A lysine sitting on a helix between a phenylalanine and a leucine is the most distinctive residue of this site: a positive charge in oily surroundings. The target is a VapC9 PIN-like domain-containing protein from a Candidatus Woesearchaeota archaeon, and the binder is an antibody Fv. All structures and outcomes here are computed predictions, with no experimental check.

Target: MKKIIIDTNFLMIPYKYRVDIFSEFNRICDFNYKLIVFERTIHELRRIIEKQAGREKKAAQFALKLIGLKGVSMLKSGNTDVDSLILENLNDDTIIATQDAALKRELLKKGTSVIILRQKKYLEMIERKLYK

Starting design: VH: QVQLVQSGAEVKKPGESLKISCKGSGYDFEFYDTGWVRQKPGKGLEWVGIIYIVLNFTRYSPSFQGLVTFSADKSSSTAYLQWSSLQASDTAIYYCARVRLDPFDYGMDVWGQGTTVTVSS VL: QSVLTQPPSASGTPGQRVTISCSGGSSNIGSNYVNWYQQLPATAPKLLIYNNNERPSGVSDRFSGSKSGTSASLAISGLQSVDEADYFCAANDSSTNTALFGGGTKLTVL

Here is the predicted structure of the unmutated complex.
């Protein structure tokens, strides 16, 4: 069973870009998977709702609704930032959905598959094996 | 001020239809789910169901599936609970409530005052 | 288990600590957060505890919640006559994608 960990900004894609990332996960994954967010990601979404206005706030509100409706599981976490939590929880069954270019490069160096949004329209899985 | 104001008490006969309302104010109505709860005279609370307003999606307790219908009007910030054919056993107080913005907790943090529905011959 | 079981009544004297239990199953309390509601006579319910043990703003810290396995507990410390009410636990049930209320506990302050 593969685990797809979704970061905060990725969860905001459905509202911001009108892309159904959950249908896209189903399209690009021909294997069994579970969708996971860290507890910290829920707190980050709530902080956005409290501190931001307009589109950013609405995107976070929408993200919280989708997490509940789409059966995303929560993994308990400490006070560590999300990028550190991701790196602490990697294994061979882990896939990371992220828009962060720096985190993507680090994950690919470690041999971790990454899911990204292309052209603000569709999801793509990038699989890299370690070279050398 | 966050509040939910429900329509007034109703006295009906078996077989009649009914639609009661729940108006929310002071919050982003469409982005919070609205729950419905029944309380029969002298009894406890029963979950009737929930409407996910922004997603235009409803879930009903198995006990109420096919017996009631939820709807909402985003422009008036109003949720509705409707029967097509009331029965005497529908006599109860019906509450609406705002569900917290939490994907894993259906906690209802703001409640309407309740609508008393009496169904008798 | 598709029902949450509470004792129908509880009692205590002012100043005492009282606990109210809520028993369920693996698909509800065992897998989901527990909420507690207080209902004073002739009023709408009020959220007392959410996320197993969190209190909304304005709820006294005399109220605390806990959860272990498929059971949850509401504790009221420093019992006061104003605490006389009905108390309901609630949790989602993952097997039916619905929510459940316990049968309620009538607390009497002697």
């Amino acid at each position: 069973m593969k685990k797809i960990i979704i970061d905060t900004n990725f969860l905001m894609i459905p509202y911001k870009y009108r892309v159904d990332i959950f249908s896209e996960f189903n399209r690009i994954c021909d294997f069994n998977y579970k969708l996971i967010v860290f507890e910290r990601t829920i707190h980050e979404l709530r902080r956005i709702i409290e501190k931001q206005a307009g589109r950013e706030k609405k995107a976070a509100q929408f993200a919280l609704k989708l997490i509940g409706l789409k059966g995303v599981s929560m993994l308990k976490s400490g006070n560590t930032d999300v990028d550190s939590l991701i790196l602490e929880n990697l294994n061979d069954d882990t896939i990371i959905a992220t828009q962060d270019a720096a985190l993507k490069r680090e994950l690919l160096k470690k041999g971790t598959s990454v899911i990204i949004l292309r052209q603000k329209k569709y999801l793509e899985m990038i699989e890299r094996k370690l070279y050398k | 001020q966050v509040q939910l104001v429900q329509s007034g008490a109703e006295v009906k006969k078996p077989g009649e239809s009914l639609k009661i309302s729940c108006k929310g104010s002071g919050y982003d109505f469409e982005f919070y789910d609205t729950g419905w709860v029944r309380q029969k005279p002298g009894k406890g609370l029963e979950w009737v169901g929930i409407i996910y307003i922004v997603l235009n999606f409803t879930r009903y307790s198995p006990s109420f599936q096919g017996l009631v219908t939820f709807s909402a009007d985003k422009s008036s910030s109003t949720a509705y609970l409707q029967w097509s054919s009331l029965q005497a056993s529908d006599t109860a107080i019906y509450y609406c409530a705002r569900v917290r913005l939490d994907p894993f907790d259906y906690g209802m943090d703001v409640w309407g005052q309740g609508t008393t529905v009496t169904v008798s011959s | 288990q598709s029902v949450l079981t509470q004792p129908p009544s509880a009692s205590g004297t002012p100043g005492q600590r009282v606990t109210i239990s809520c028993s369920g199953g693996s698909s509800n309390i065992g897998s989901n957060y527990v909420n507690w509601y207080q209902q004073l006579p002739a009023t709408a319910p009020k959220l007392l505890i959410y996320n197993n043990n969190e209190r909304p703003s304005g709820v006294s810290d005399r109220f605390s919640g806990s959860k272990s396995g498929t059971s949850a507990s509401l504790a009221i410390s420093g019992l006061q006559s104003v605490d006389e009410a009905d108390y309901f636990c609630a949790a989602n049930d993952s097997s039916t994608n619905t929510a459940l209320f316990g049968g309620g506990t009538k607390l009497t302050v002697l």

HC and LC mark the antibody's heavy and light chains, each numbered sequentially rather than by an antibody scheme. Residues without a chain label belong to the target.

The starting contacts all come from HC. In CDR-H1, HC Asp28 reaches Lys57 and Gln61, HC Phe31 lies against the same helix, and HC Asp33 pairs with that lysine, Lys65. CDR-H2 covers Phe62 and Leu69, while CDR-H3 meets Arg46 and a hydrophobic patch around Ile42 and Ile67.

## Round 1: HC Phe31

Changing HC phenylalanine 31 to glutamate is disfavored by the calculation. This CDR-H1 ring rests against Tyr15, Lys58, Gln61 and Phe62. The variant cannot be placed reliably, so its contacts are unknown, but a carboxylate is probably a poor replacement for a broad nonpolar face between aromatic neighbors.

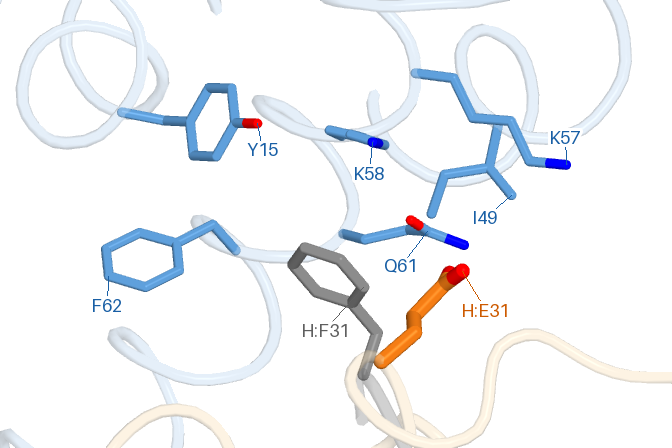
HC phenylalanine 31 to glutamate, overlaid on the earlier pose near Tyr15, Lys58, Gln61 and Phe62, with the old side chain gray, the new one orange and target residues blue. In every panel, a dashed line is a polar contact in that particular model; the text goes by what most predictions agree on, which may be fewer bonds.

## Round 2: HC Phe57

With HC phenylalanine 57 to leucine, the modelled interface improves. The CDR-H2 phenylalanine touches Leu69, whereas leucine has no consistent partner. Instead, HC Tyr52 picks up Leu69, HC Val54 gains Lys65 and HC Leu101 gains Leu64. HC Asp28 loses its salt bridge to Lys57, and HC Leu55 leaves Phe62. The smaller side chain may let the loops settle differently. This becomes the best design so far.

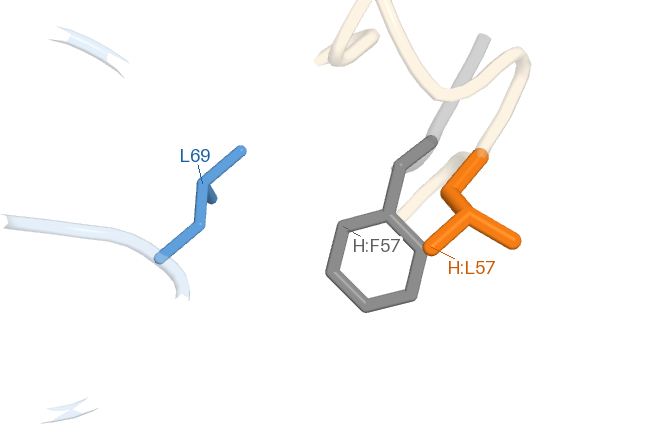
HC phenylalanine 57 to leucine, shown with Leu69.

## Round 3: HC Phe31

HC phenylalanine 31 to leucine is expected to reduce affinity sharply. Of the ring's four partners, leucine keeps only Gln61, adding a backbone hydrogen bond to Lys65. HC Asp28 also loses Gln61, and HC Leu101 loses Leu64. Taken with the glutamate result, this suggests that the position needs the size and flatness of a ring as well as hydrophobicity.

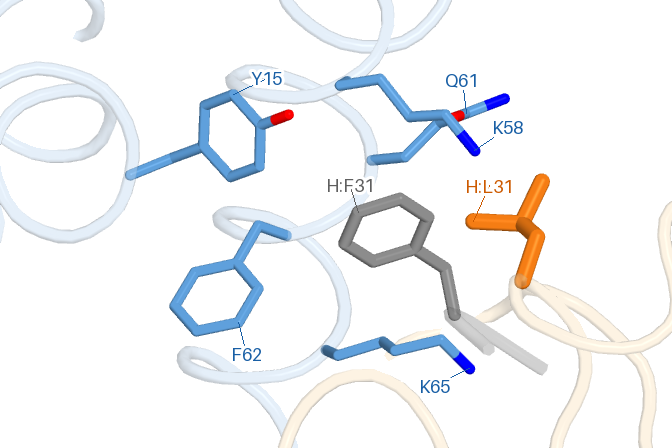
HC phenylalanine 31 to leucine, beside Tyr15, Lys58, Gln61, Phe62 and Lys65.

## Round 4: HC Leu101

The substitution of HC leucine 101 to phenylalanine comes out behind in the prediction. In the best design so far, this CDR-H3 leucine nestles against Gln61, Leu64 and Lys65, with a backbone hydrogen bond to Arg46. Phenylalanine loses both Leu64 and that bond, and HC Asp28 parts from Gln61. The ring may be the wrong shape to sit as closely.

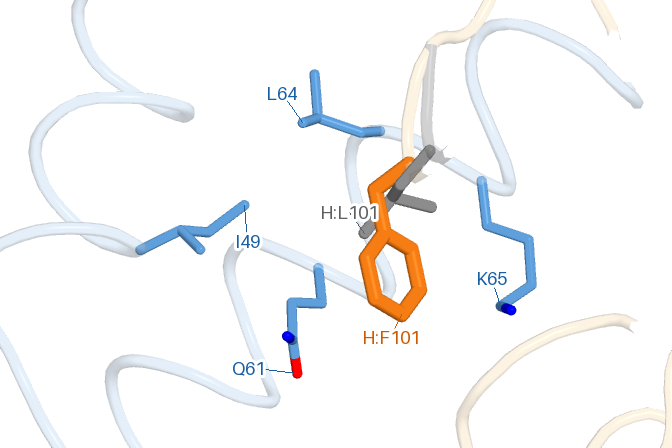
HC leucine 101 to phenylalanine, with Ile49, Gln61, Leu64 and Lys65.

## Round 5: HC Phe104

The modelled interface deteriorates badly with HC phenylalanine 104 to methionine. The CDR-H3 ring covers Ile42, Ile67 and Met74, while methionine only grazes Val72 and Met74. HC Pro103 gains Ile42 and HC Asp28 regains Lys57, but that is not enough. A thin, flexible chain apparently cannot fill this patch as a rigid ring does.

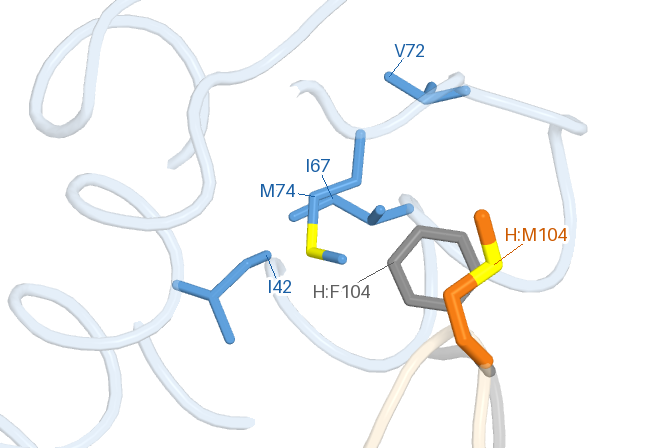
HC phenylalanine 104 to methionine, among Ile42, Ile67, Val72 and Met74.

## Round 6: HC Pro103

HC proline 103 to leucine is predicted to diminish binding greatly. Proline contacts Leu64 and Ile67, and the variant has no trustworthy pose to compare. Because proline restricts the backbone, it plausibly holds CDR-H3 in a shape that presents HC Phe104 to the target.

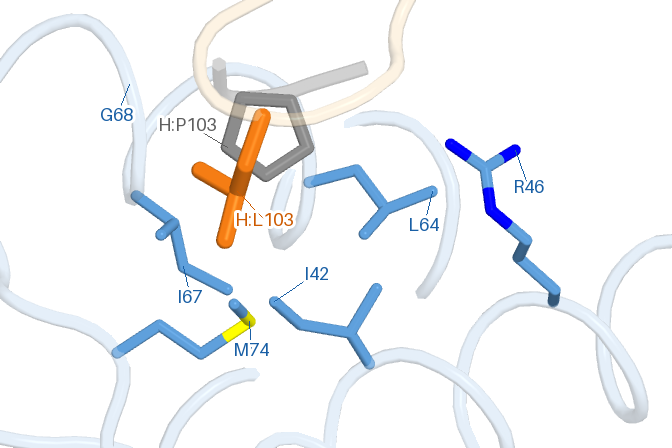
HC proline 103 to leucine, overlaid on the earlier pose near Ile42, Arg46, Leu64 and Ile67.

## Round 7: HC Tyr106

HC tyrosine 106 to histidine leaves the prediction essentially unchanged. This CDR-H3 tyrosine only brushes Gly68, and histidine makes no lasting contact, so there seems little to lose directly. The tyrosine stays.

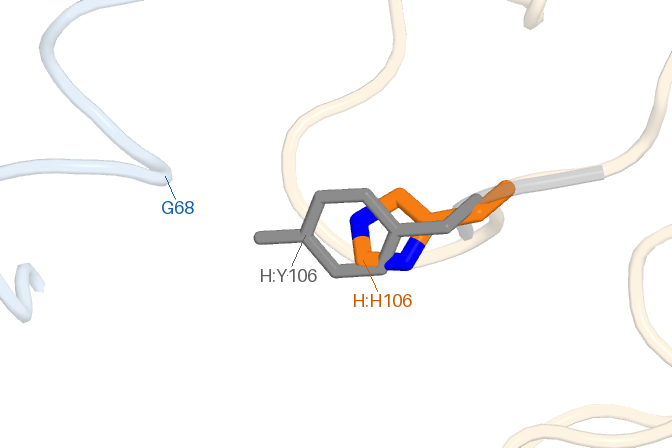
HC tyrosine 106 to histidine, shown with Gly68.

## Round 8: HC Asp28

The calculation strongly disfavors HC aspartate 28 to glutamate. Aspartate both hydrogen bonds to Gln61 and lies snugly against it. Glutamate keeps the charge and the bond but loses the close fit. The extra methylene may hold it further off, although that small difference hardly explains so large an effect.

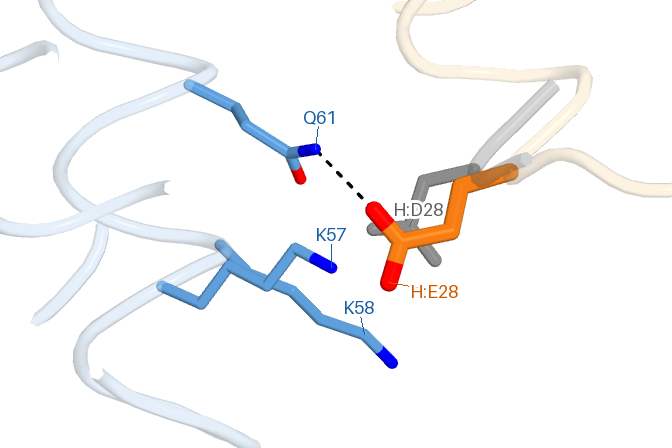
HC aspartate 28 to glutamate, near Lys57, Lys58 and Gln61.

## Round 9: HC Leu101

Going from HC leucine 101 to methionine puts the design far behind in the prediction. Methionine retains Gln61, Leu64 and the backbone bond to Arg46, but both it and HC Val54 lose touch with Lys65. Since phenylalanine is also disfavored here, leucine's compact, branched shape seems to matter more than nonpolar character alone.

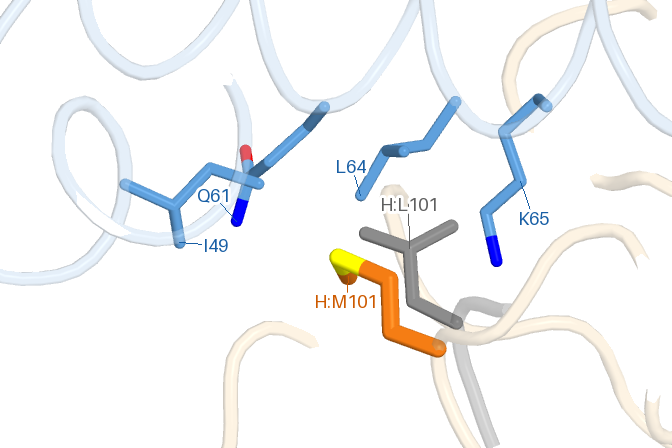
HC leucine 101 to methionine, with Ile49, Gln61, Leu64 and Lys65.

## Round 10: HC Tyr106

A large drop in affinity is expected from HC tyrosine 106 to leucine. Like histidine, leucine has no stable target contact, so losing the faint touch on Gly68 cannot explain the difference. Further away, HC Asp28 loses Gln61 and HC Leu101 loses Leu64. Perhaps a flat ring, whether tyrosine or histidine, supports the loop in a way leucine cannot.

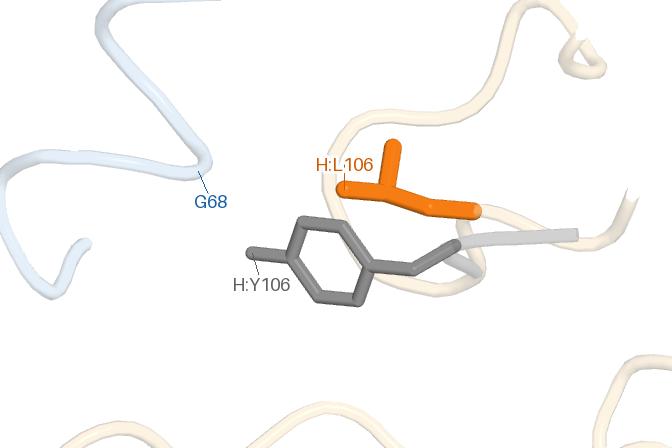
HC tyrosine 106 to leucine, shown with Gly68.

## Round 11: HC Leu55

HC leucine 55 to glutamate is predicted to boost binding. The CDR-H2 leucine touches only Leu69. Glutamate keeps that contact, presumably through its methylenes, and adds a salt bridge to Lys65, while HC Tyr52 slips off Leu69. A nonpolar stem with an acidic tip seems well matched to a leucine beside a lysine. The substitution joins HC Leu57 in the best design so far.

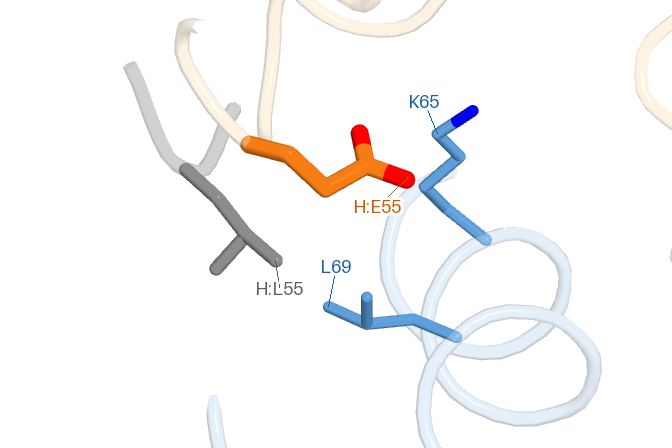
HC leucine 55 to glutamate, beside Lys65 and Leu69.

## Round 12: HC Tyr52

HC tyrosine 52 to aspartate comes out ahead in the prediction. This CDR-H2 tyrosine now makes only glancing contact with Lys65, whereas aspartate forms a salt bridge to it. HC Glu55 gives up its own bridge, and HC Val54 gains Leu69. The lysine thus swaps partners, so the benefit may lie in better geometry or the added nonpolar contact. HC Asp52 is carried forward.

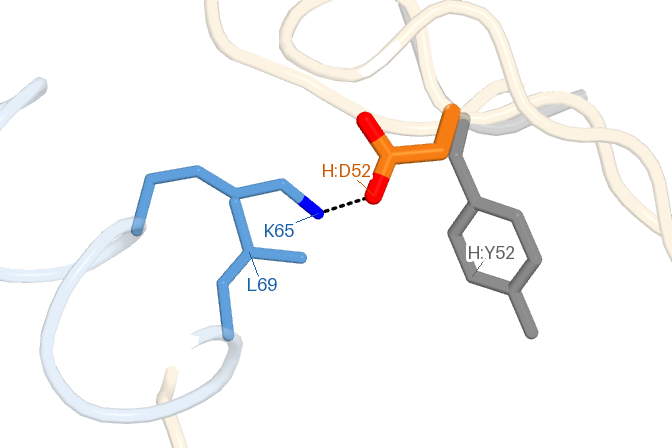
HC tyrosine 52 to aspartate, beside Lys65 and Leu69.

## Round 13: HC Asp102

With HC aspartate 102 to leucine, the modelled interface deteriorates. Both side chains lie against Arg46, but only aspartate can form a salt bridge, and the backbone bond from HC Leu101 to Arg46 disappears too. The CDR-H3 acid may also offset the positive charge of HC Arg100, which sits close to Arg46.

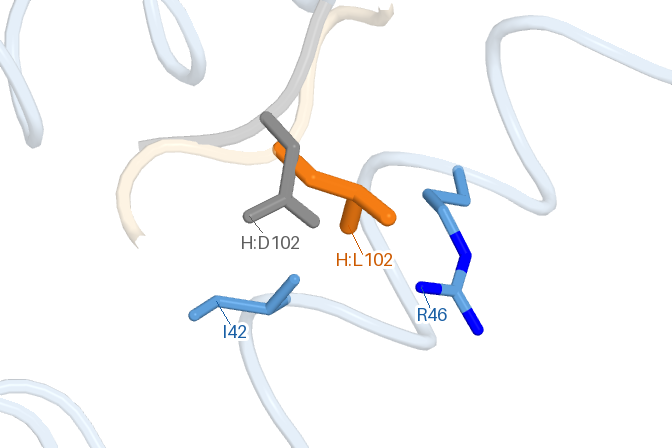
HC aspartate 102 to leucine, with Ile42 and Arg46.

## Round 14: HC Asp28

HC aspartate 28 to histidine is expected to reduce affinity substantially. Histidine leans on Lys58 and abandons Gln61. HC Tyr32 loses its hydrogen bond to Gln61 as well, and HC Leu101 loses Leu64. Both replacements tried here are larger than aspartate and lose its close fit against Gln61, which points to a need for a short side chain.

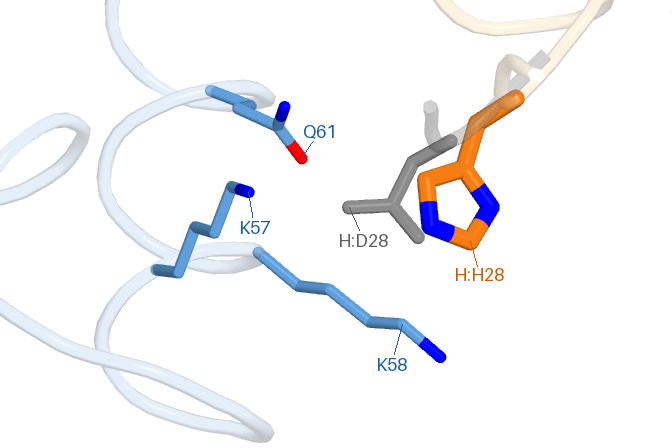
HC aspartate 28 to histidine, near Lys57, Lys58 and Gln61.

## Round 15: HC Tyr32

HC tyrosine 32 to histidine makes no appreciable difference to the calculation. The CDR-H1 tyrosine hydrogen bonds to Gln61, while histidine finds no regular partner. That bond appears dispensable, perhaps because other residues also engage Gln61. The tyrosine is kept.

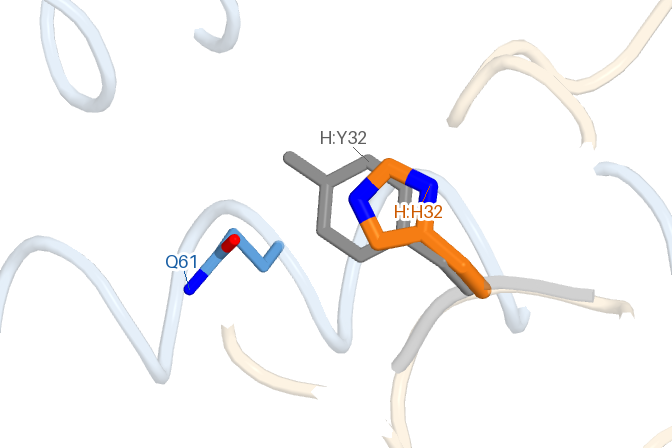
HC tyrosine 32 to histidine, shown with Gln61.

## The resulting design

The best design overall comes from round 12 and carries HC phenylalanine 57 to leucine, leucine 55 to glutamate and tyrosine 52 to aspartate. All three lie in CDR-H2, and LC is unchanged. It comes out far ahead of the start in the prediction, with a confidently modelled interface.

Final design: VH: QVQLVQSGAEVKKPGESLKISCKGSGYDFEFYDTGWVRQKPGKGLEWVGIIDIVENLTRYSPSFQGLVTFSADKSSSTAYLQWSSLQASDTAIYYCARVRLDPFDYGMDVWGQGTTVTVSS VL: QSVLTQPPSASGTPGQRVTISCSGGSSNIGSNYVNWYQQLPATAPKLLIYNNNERPSGVSDRFSGSKSGTSASLAISGLQSVDEADYFCAANDSSTNTALFGGGTKLTVL

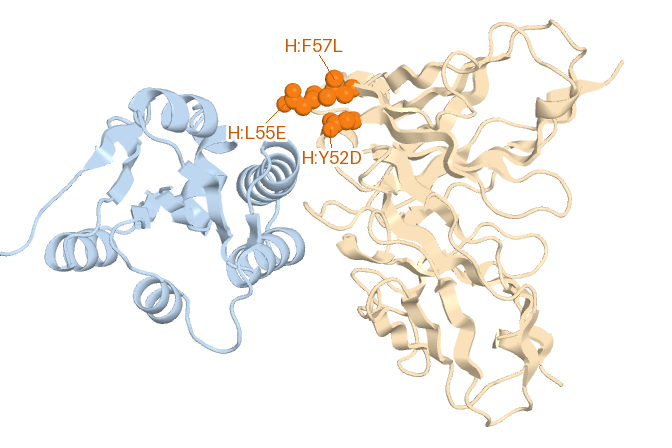
The whole final complex, with the target pale blue, the binder pale orange and the side chains that differ from the start as orange spheres.

## What this target wants

The predictions favor two aromatic anchors: HC Phe31 against Tyr15, Lys58, Gln61 and Phe62, and HC Phe104 against Ile42, Ile67 and Met74. Between them, they favor a branched leucine at HC 101 and a rigid proline at HC 103.

They also favor well-placed acids. HC Asp33 and HC Asp52 pair with Lys65, HC Asp102 pairs with Arg46, and the short HC Asp28 fits against Gln61. Around Leu69, the preferred arrangement has HC Val54 and HC Glu55 making the contacts, with leucine rather than phenylalanine at HC 57.

On this computed evidence, avoid replacing the anchor rings with nonaromatic side chains, reshaping HC 101 or HC 103, enlarging HC 28, or removing the charge at HC 102. Histidine is tolerated at HC 32 and HC 106 without gain, but leucine at HC 106 is strongly disfavored, even though that position scarcely meets the target.